Changing an antibody Fv against a NifU N-terminal domain

The surface covered by this antibody Fv was a patchwork of loops, strands and helices, with exposed aromatic rings, a few charged side chains and a stretch of backbone open to hydrogen bonding. It belonged to the NIF system FeS cluster assembly NifU N-terminal domain-containing protein, of which the sequence here may be one domain.

Target sequence: MYSPEVLDHFQAPRNVGEIADADAIGEVGNPISGNNIKLYLKIDDERITDARFRTFGCAASIAASSKLTEIIIGQTLEDAQQIQNDTVAEALGGLPPTKMHCSAMAADGVHTAVENYRKRQGLS

Starting Fv: VH: QVQLVQSGAEVKKPGASVKVSCKASGYTFTDYYLNWVRQATGQGLEWMGWIDPYNGDTGYAQKFQGRVTMTRNTSISTAYMELSSLRSEDTAVYYCARTLGTGSEFSFPYWGQGTTVTVSS VL: QSVLTQPPSVSAAPGQKVTISCSGSSSNIGLGEVSWYQQLPGTAPKLLIYDDDLRASGIPDRFSGSKSGTSATLGITGLQTGDEADYYCGTRDLSGDLYGVFGGGTKLTVL

Here is the predicted structure of the unmutated complex.
């Protein structure tokens, strides 16, 4: 059974969509489940100022991505990279064990986006 | 309140094409996938494909690959399903259905009223 | 044909319990989430259960869903004559090009 927070974030997700001129994009897929997240960030002075997502997945994937965006908006890139595999699940009041990979995928999404941003900064 | 209103019944000859519309209201059209499902008289539900109205991406069941085209017009919150090279076996009620959440999950709380397409000589 | 197998029909008396099975494979029920639909004659399908075992809004608790391995089950207790309908399972299918699939349907008769 999902928590009230999971149901809320699944049924009324926050920050859905793309950012056309995103400063960073993180795309992560899970080949076993076929789930996918694409996370778009706007970044100013090493802070995330906006985040949006698109997902191919189940209710838990949608809820995790939605909650992730609320966690990371306003964070520094350094803080966002410290998000762990269970951070989003805990913020949602827990996920069933079979759905914990959705929290991990969300964390990987932001890690990938920040990593991609830093690589581009090193080339410019 | 979420509503999906479909175009009216169609009668077509074999070899023709049909284009069914599905007008959405009561929610942000581009935030949710739409799926098309058909049902021949006395038969089960048959999934045809999905469209992401945000970017126009689609996925079609293999049975309909090459004959179906799903499109949308975001300015009027309307999705379309076009089926070409019609055969008598395509006679069915065609439904549009919206996903529960914003992903491509397979759960549909909202359905259009259905559009009857009859293919006969 | 449908890759999800349901019995063609089931029946029971008012007040009794019935279960409807949906058998699939590791590429669909095994990986995806199962939803269940009720279709009354002449109407569009109505979502009963999503994500294997969660009731849709407004669905009474006498409807329940479960999944084990590659099979799913819809349970209906306290049968009413208004429950007489066709019932379908559906899920994502990650094999080949298929994205989703419905079962063949089960006609429930309430005697």
């Amino acid at each position: 059974m999902y928590s009230p927070e999971v149901l809320d974030h699944f049924q009324a997700p926050r920050n859905v969509g793309e950012i056309a001129d995103a400063d960073a994009i993180g795309e992560v897929g899970n080949p076993i489940s076929g789930n996918n997240i694409k996370l778009y960030l706007k970044i100013d002075d090493e802070r995330i100022t906006d985040a949006r997502f698109r997902t191919f997945g189940c209710a838990a994937s949608i809820a995790a991505s939605s909650k992730l965006t609320e966690i990371i908006i306003g964070q520094t890139l350094e803080d966002a990279q410290q998000i762990q595999n269970d951070t989003v699940a805990e913020a949602l009041g827990g996920l069933p064990p079979t759905k914990m990979h959705c929290s991990a995928m969300a964390a990987d999404g932001v890690h990938t986006a920040v990593e991609n941003y830093r690589k581009r900064q090193g080339l410019s | 309140q979420v509503q999906l209103v479909q175009s009216g019944a169609e009668v077509k000859k074999p070899g023709a094409s049909v284009k069914v519309s599905c007008k959405a209201s009561g929610y942000t059209f581009t935030d949710y996938y739409l799926n098309w499902v058909r049902q021949a008289t006395g038969q089960g539900l048959e999934w045809m494909g999905w469209i992401d109205p945000y970017n126009g991406d689609t996925g079609y069941a293999q049975k309909f690959q090459g004959r179906v085209t799903m499109t949308r017009n975001t300015s009027i919150s309307t999705a379309y399903m076009e089926l070409s090279s019609l055969r008598s076996e395509d006679t069915a009620v065609y439904y549009c259905a919206r996903t529960l959440g914003t992903g491509s999950e397979f759960s549909f709380p909202y359905w259009g009223q259905g559009t009857t397409v009859t293919v006969s000589s | 044909q449908s890759v999800l197998t349901q019995p063609p029909s089931v029946s029971a008396a008012p007040g009794q319990k019935v279960t409807i099975s949906c058998s699939g494979s590791s590429s669909n029920i095994g990986l995806g989430e199962v939803s269940w639909y009720q279709q009354l004659p002449g109407t569009a399908p109505k979502l009963l259960i999503y994500d294997d075992d969660l009731r849709a809004s407004g669905i009474p608790d006498r409807f329940s869903g479960s999944k084990s391995g590659t099979s799913a089950t819809l349970g209906i207790t306290g049968l009413q004559t208004g429950d007489e309908a066709d019932y379908y399972c559906g899920t994502r299918d990650l094999s080949g090009d298929l994205y989703g699939v419905f079962g063949g349907g089960t006609k429930l008769t309430v005697l």

All structures and outcomes were computed, and none was checked by experiment. Residues are numbered sequentially along each chain, not by an antibody numbering scheme. Each trial was made on the running best and compared with it, beginning with the starting Fv.

1. Light-chain p.Leu54Lys and p.Tyr99Phe, made together, were predicted to impair binding severely. Light-chain Leu54, in CDR-L2, had rested against target Tyr2, while light-chain Tyr99, in CDR-L3, had no consistent partner. The variant could not be placed reliably on the target, so its new contacts were unknown. Putting a charge where leucine had met an aromatic ring may have been costly, but the lost tyrosine hydroxyl could also have mattered. Neither change was kept.

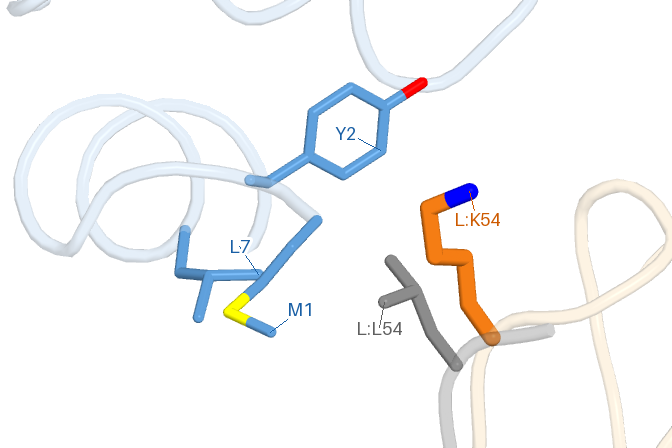
Light-chain p.Leu54Lys is shown with the old side chain in gray, the new one in orange, and target Met1, Tyr2 and Leu7 in blue. These views use one predicted model apiece and draw its polar contacts as dashes; the description keeps to bonds found in a majority of the models.

2. Light-chain p.Leu94Phe ranked worse than the running best. This CDR-L3 leucine had lain against Ser33 in a target loop, and with phenylalanine no dependable binding geometry emerged. Both side chains are hydrophobic, so the larger, more rigid ring was a plausible source of trouble. Leucine stayed.

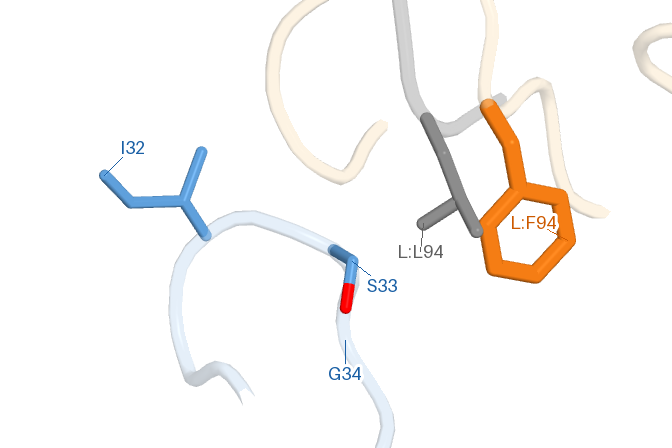
Light-chain p.Leu94Phe is shown beside target Ile32, Ser33 and Gly34.

3. Light-chain p.Arg92Lys was predicted to diminish binding. The arginine, also in CDR-L3, had formed a hydrogen bond with target Asn35, whereas the lysine variant's position on the target was uncertain. Lysine preserved the positive charge, which suggested that arginine's reach or its flat array of hydrogen-bond donors was what counted. The change was dropped.

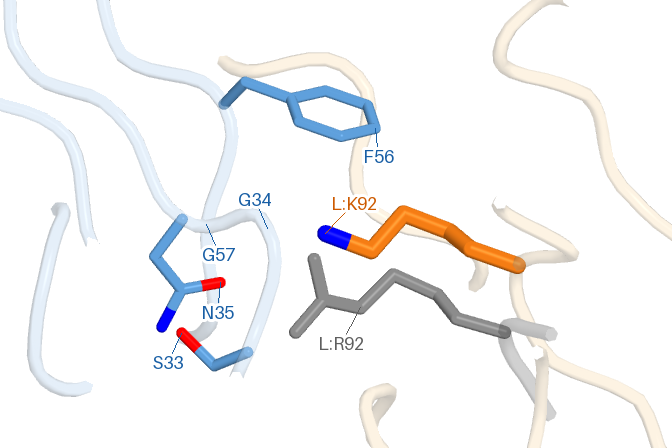
Light-chain p.Arg92Lys is shown with target Ser33, Gly34, Asn35, Phe56 and Gly57.

4. Light-chain p.Leu94Tyr was predicted to be harmful. Leucine's contact with target Ser33 again gave way to a complex too uncertain to interpret. A tyrosine hydroxyl can in principle bond to a serine, but it did not rescue the ring here. With both aromatics ranking below leucine, this spot seemed to suit a smaller aliphatic side chain, and leucine was retained.

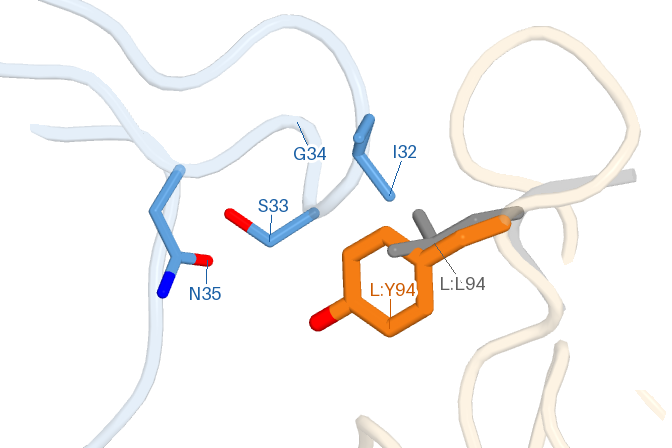
Light-chain p.Leu94Tyr is shown near target Ile32, Ser33, Gly34 and Asn35.

5. The pairing of heavy-chain p.Glu105Ala with light-chain p.Arg92Gln ranked worse. Heavy-chain Glu105, in CDR-H3, had shared a backbone-to-backbone hydrogen bond with target Gly57, and light-chain Arg92 had bonded to target Asn35. No trustworthy arrangement was found for the variant. Alanine can still make a backbone bond, and glutamine, like lysine, lacks arginine's guanidinium group, so the light-chain change was a reasonable suspect. The two effects could not be separated, however, and the starting Fv remained the running best.

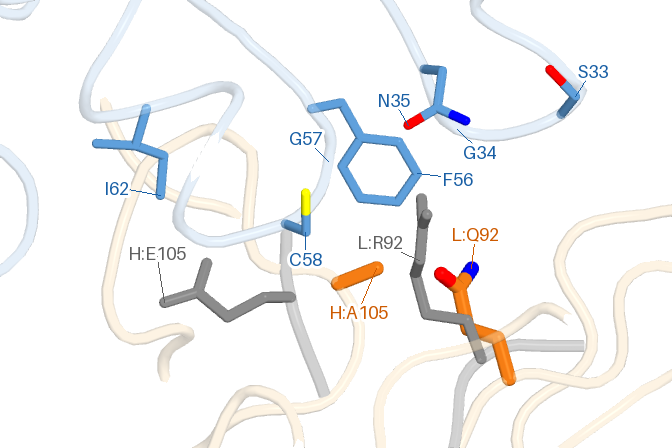
Light-chain p.Arg92Gln and heavy-chain p.Glu105Ala are shown with target residues including Ser33, Asn35, Phe56 and Gly57.

6. Heavy-chain p.Ser104Gly was predicted to improve binding. The CDR-H3 serine had pressed against target Phe56, while glycine only grazed target Thr55 and Phe56. Next door, though, heavy-chain Gly103 gained a backbone-to-backbone hydrogen bond with target Gly57. Glycine takes up little room and allows unusual backbone angles, so it probably let the loop settle against the target's main chain. This variant became the running best.

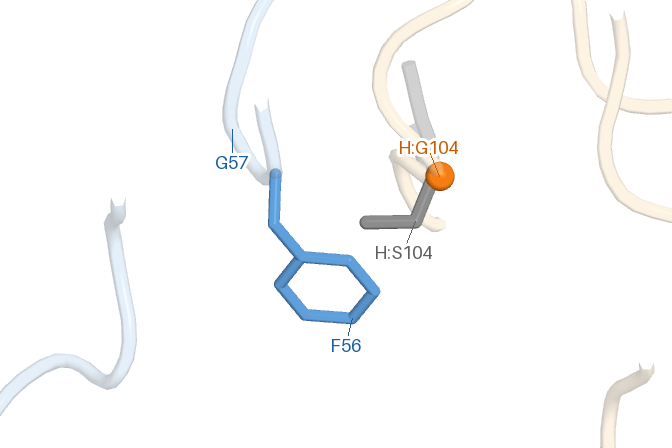
Heavy-chain p.Ser104Gly is shown next to target Phe56 and Gly57.

7. With light-chain p.Tyr50Trp, the design ranked better. Tyrosine at this framework position had contacted target Phe10, and tryptophan kept that contact while also reaching target Ala59. Its larger ring system appeared well suited to spanning these two nonpolar helix residues. Elsewhere, heavy-chain Trp50, a different residue with the same number, came to rest on target Phe56. The change was carried forward.

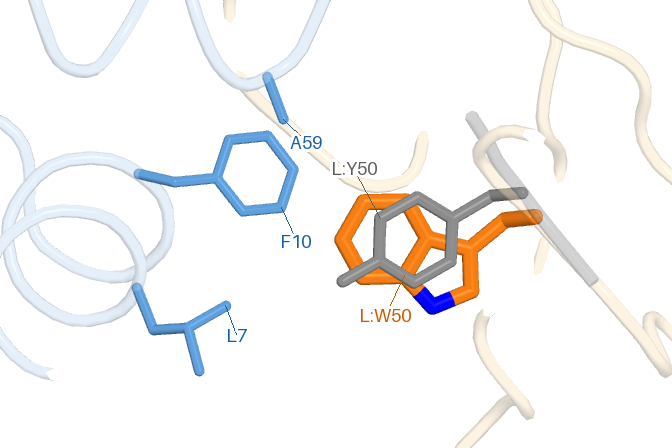
Light-chain p.Tyr50Trp is shown with target Leu7, Phe10 and Ala59.

8. Heavy-chain p.Gly103Glu was predicted to diminish binding sharply. The new CDR-H3 glutamate lay against target Arg54 and Thr55 and formed a salt bridge with that arginine. However, glycine's backbone bond to target Gly57 was gone, and heavy-chain Tyr33 and Trp50 both lost contact with target Phe56. Fitting a side chain here may have displaced the loop and its neighbours, at a cost that the new charge pair could not repay. Glycine stayed.

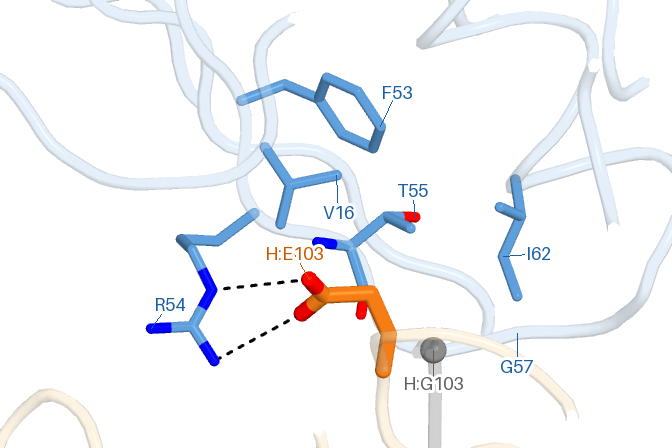
Heavy-chain p.Gly103Glu is shown among target Val16, Phe53, Arg54, Thr55, Gly57 and Ile62.

9. Heavy-chain p.Gly103Thr ranked worse than the running best. Threonine touched target Thr55 and Ile62 and still made a hydrogen bond to the backbone of target Gly57, but the bond no longer joined two main chains. Both replacements had now added contacts and lowered the ranking, which suggested that the close backbone pairing allowed by glycine was worth more. The change was discarded.

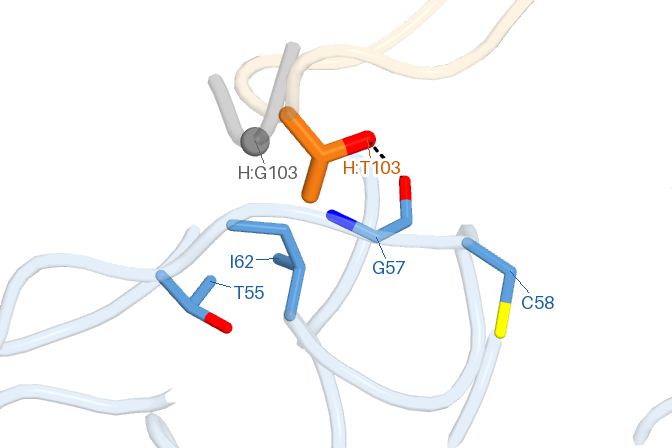
Heavy-chain p.Gly103Thr is shown with target Thr55, Gly57, Cys58 and Ile62.

10. Together, heavy-chain p.Thr102Leu and light-chain p.Gly30Glu were predicted to boost binding. The CDR-H3 threonine had only brushed target Pro13, Val16, Thr55 and Ile62, whereas leucine nestled against target Pro13, Val16, Phe53 and Ile62. Light-chain Tyr99 also gained contact with target Phe56. Light-chain position 30, in CDR-L1, had no lasting contact as either glycine or glutamate. A longer nonpolar side chain filling a hydrophobic patch was the likelier explanation, although neither change was tested alone. Both entered the running best.

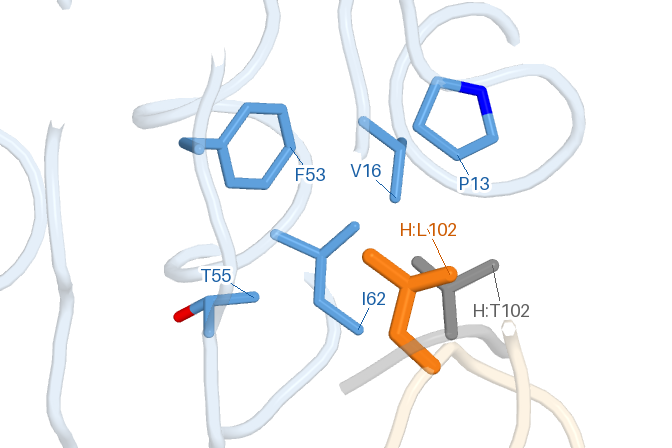
Heavy-chain p.Thr102Leu is shown among target Pro13, Val16, Phe53, Thr55 and Ile62.

11. Heavy-chain p.Tyr33Trp was predicted to be harmless, ranking about level with the running best. Either ring at this CDR-H1 position sat against target Phe56. Around that same target residue, light-chain Leu98 gained a contact and light-chain Tyr99 lost one, so the larger ring seemed to reshuffle the packing without net benefit. Tyrosine was kept.

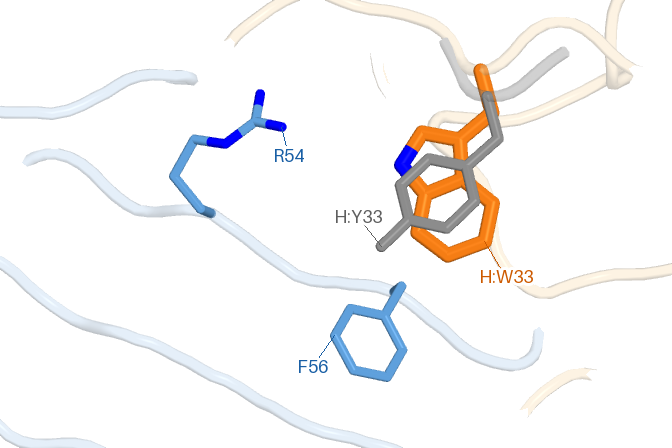
Heavy-chain p.Tyr33Trp is shown beside target Arg54 and Phe56.

12. Heavy-chain p.Gly104Ser, which restored the starting residue, was predicted to impair binding. Glycine had only skimmed target Phe56 and Gly57. Serine made fuller contact with target Phe56, and light-chain Leu54 picked up target Met1. In exchange, heavy-chain Gly103 lost its backbone bond to target Gly57, and heavy-chain Leu102 lost contact with target Phe53. This mirrored trial 6 and supported the idea that the glycine helped by positioning its neighbours. The running best was unchanged.

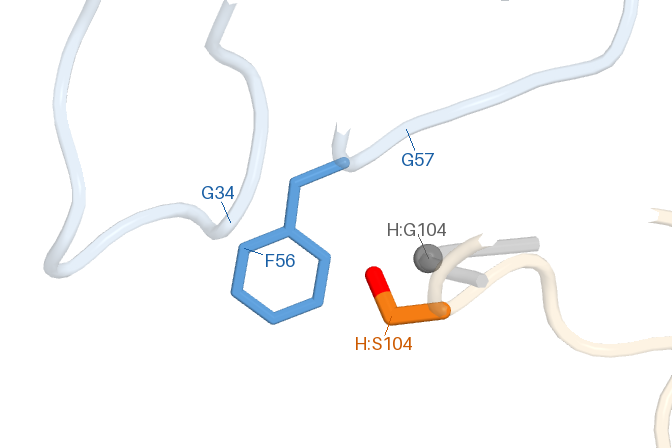
Heavy-chain p.Gly104Ser is shown with target Gly34, Phe56 and Gly57.

13. Light-chain p.Asp51Gly ranked far worse. The CDR-L2 aspartate had both leaned on target Tyr2 and formed a hydrogen bond with it, while glycine made no persistent contact. Light-chain Glu33 gained hydrogen bonds to target Tyr2 and the backbone of target Ala59, along with packing against target Lys99, but these did not compensate. The aspartate probably supplied a well-placed acceptor for the tyrosine, and perhaps useful negative charge near target Lys99, its salt-bridge partner in the starting design. It was retained.

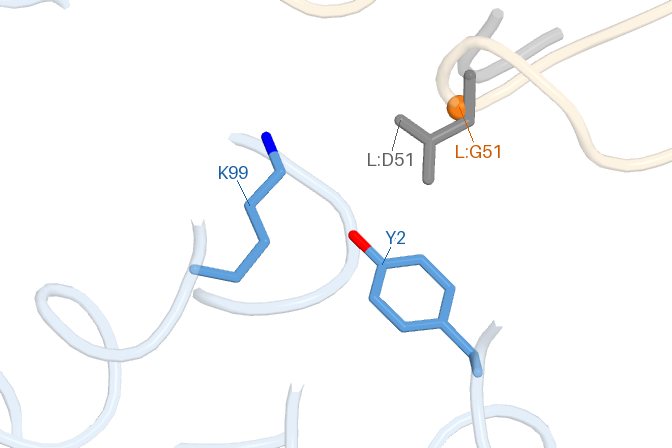
Light-chain p.Asp51Gly is shown with target Tyr2 and Lys99.

14. Heavy-chain p.Asp52Thr was predicted to be helpful. The CDR-H2 aspartate had formed a salt bridge with target Arg54, and threonine had no stable contact with the target. The arginine instead paired with heavy-chain Asp31 in CDR-H1. Removing one carboxylate may have freed it to take a better-placed partner, though the contacts alone did not show why that pairing was preferable. The change was kept.

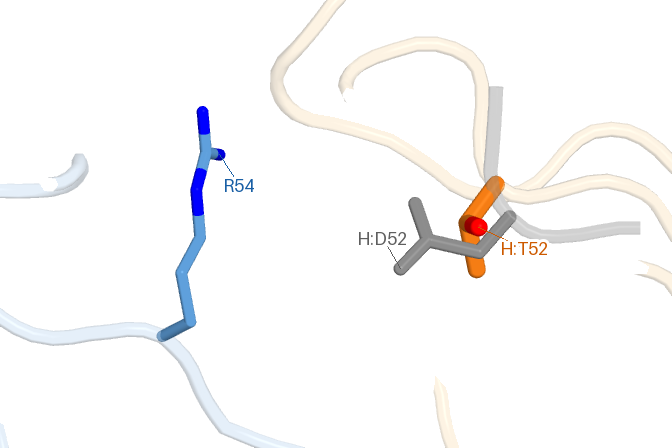
Heavy-chain p.Asp52Thr is shown with target Arg54.

The best design overall was the one from trial 14, which ranked far better than the starting Fv. It carried heavy-chain p.Asp52Thr, p.Thr102Leu and p.Ser104Gly, together with light-chain p.Gly30Glu and p.Tyr50Trp.

Final Fv: VH: QVQLVQSGAEVKKPGASVKVSCKASGYTFTDYYLNWVRQATGQGLEWMGWITPYNGDTGYAQKFQGRVTMTRNTSISTAYMELSSLRSEDTAVYYCARTLGLGGEFSFPYWGQGTTVTVSS VL: QSVLTQPPSVSAAPGQKVTISCSGSSSNIELGEVSWYQQLPGTAPKLLIWDDDLRASGIPDRFSGSKSGTSATLGITGLQTGDEADYYCGTRDLSGDLYGVFGGGTKLTVL

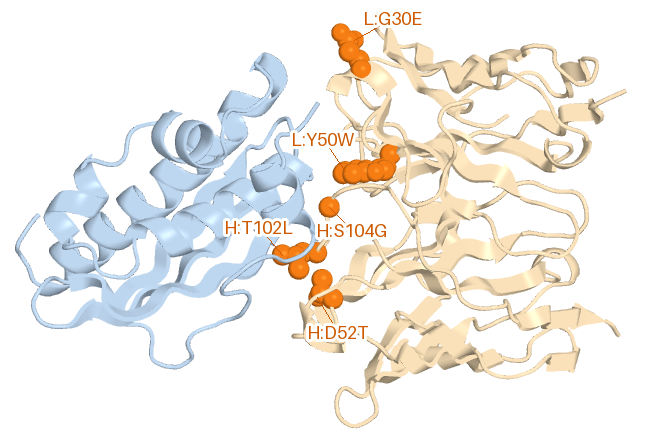
The whole final complex is shown with the target in pale blue, the binder in pale orange and the side chains that differ from the start as orange spheres.

Against this target, the predictions favored a CDR-H3 that met the target backbone directly. Heavy-chain Gly103 and Glu105 both made main-chain hydrogen bonds with target Gly57, and glycine was preferred at heavy-chain positions 103 and 104. They also favored ample nonpolar side chains nearby: light-chain Trp50 across target Leu7, Phe10 and Ala59, and probably heavy-chain Leu102 against target Pro13, Val16, Phe53 and Ile62. Heavy-chain Leu100 added to the cover on target Phe10. Target Phe56 was met by light-chain Tyr99 and heavy-chain Tyr33, the latter replaceable by tryptophan with about the same result.

Among the polar contacts, the predictions favored light-chain Asp51 for target Tyr2 and light-chain Arg92 for target Asn35 and the Ser33 backbone. In the final model, target Lys99 paired with light-chain Glu33 and target Arg54 with heavy-chain Asp31, with threonine preferred over aspartate at heavy-chain position 52.

The changes to avoid, by these predictions, were aromatic rings in place of light-chain Leu94, replacement of light-chain Arg92 or Asp51, and the combination of light-chain Lys54 and Phe99. The same went for side chains at heavy-chain positions 103 and 104, where each one tried added local packing but cost a main-chain pairing with target Gly57.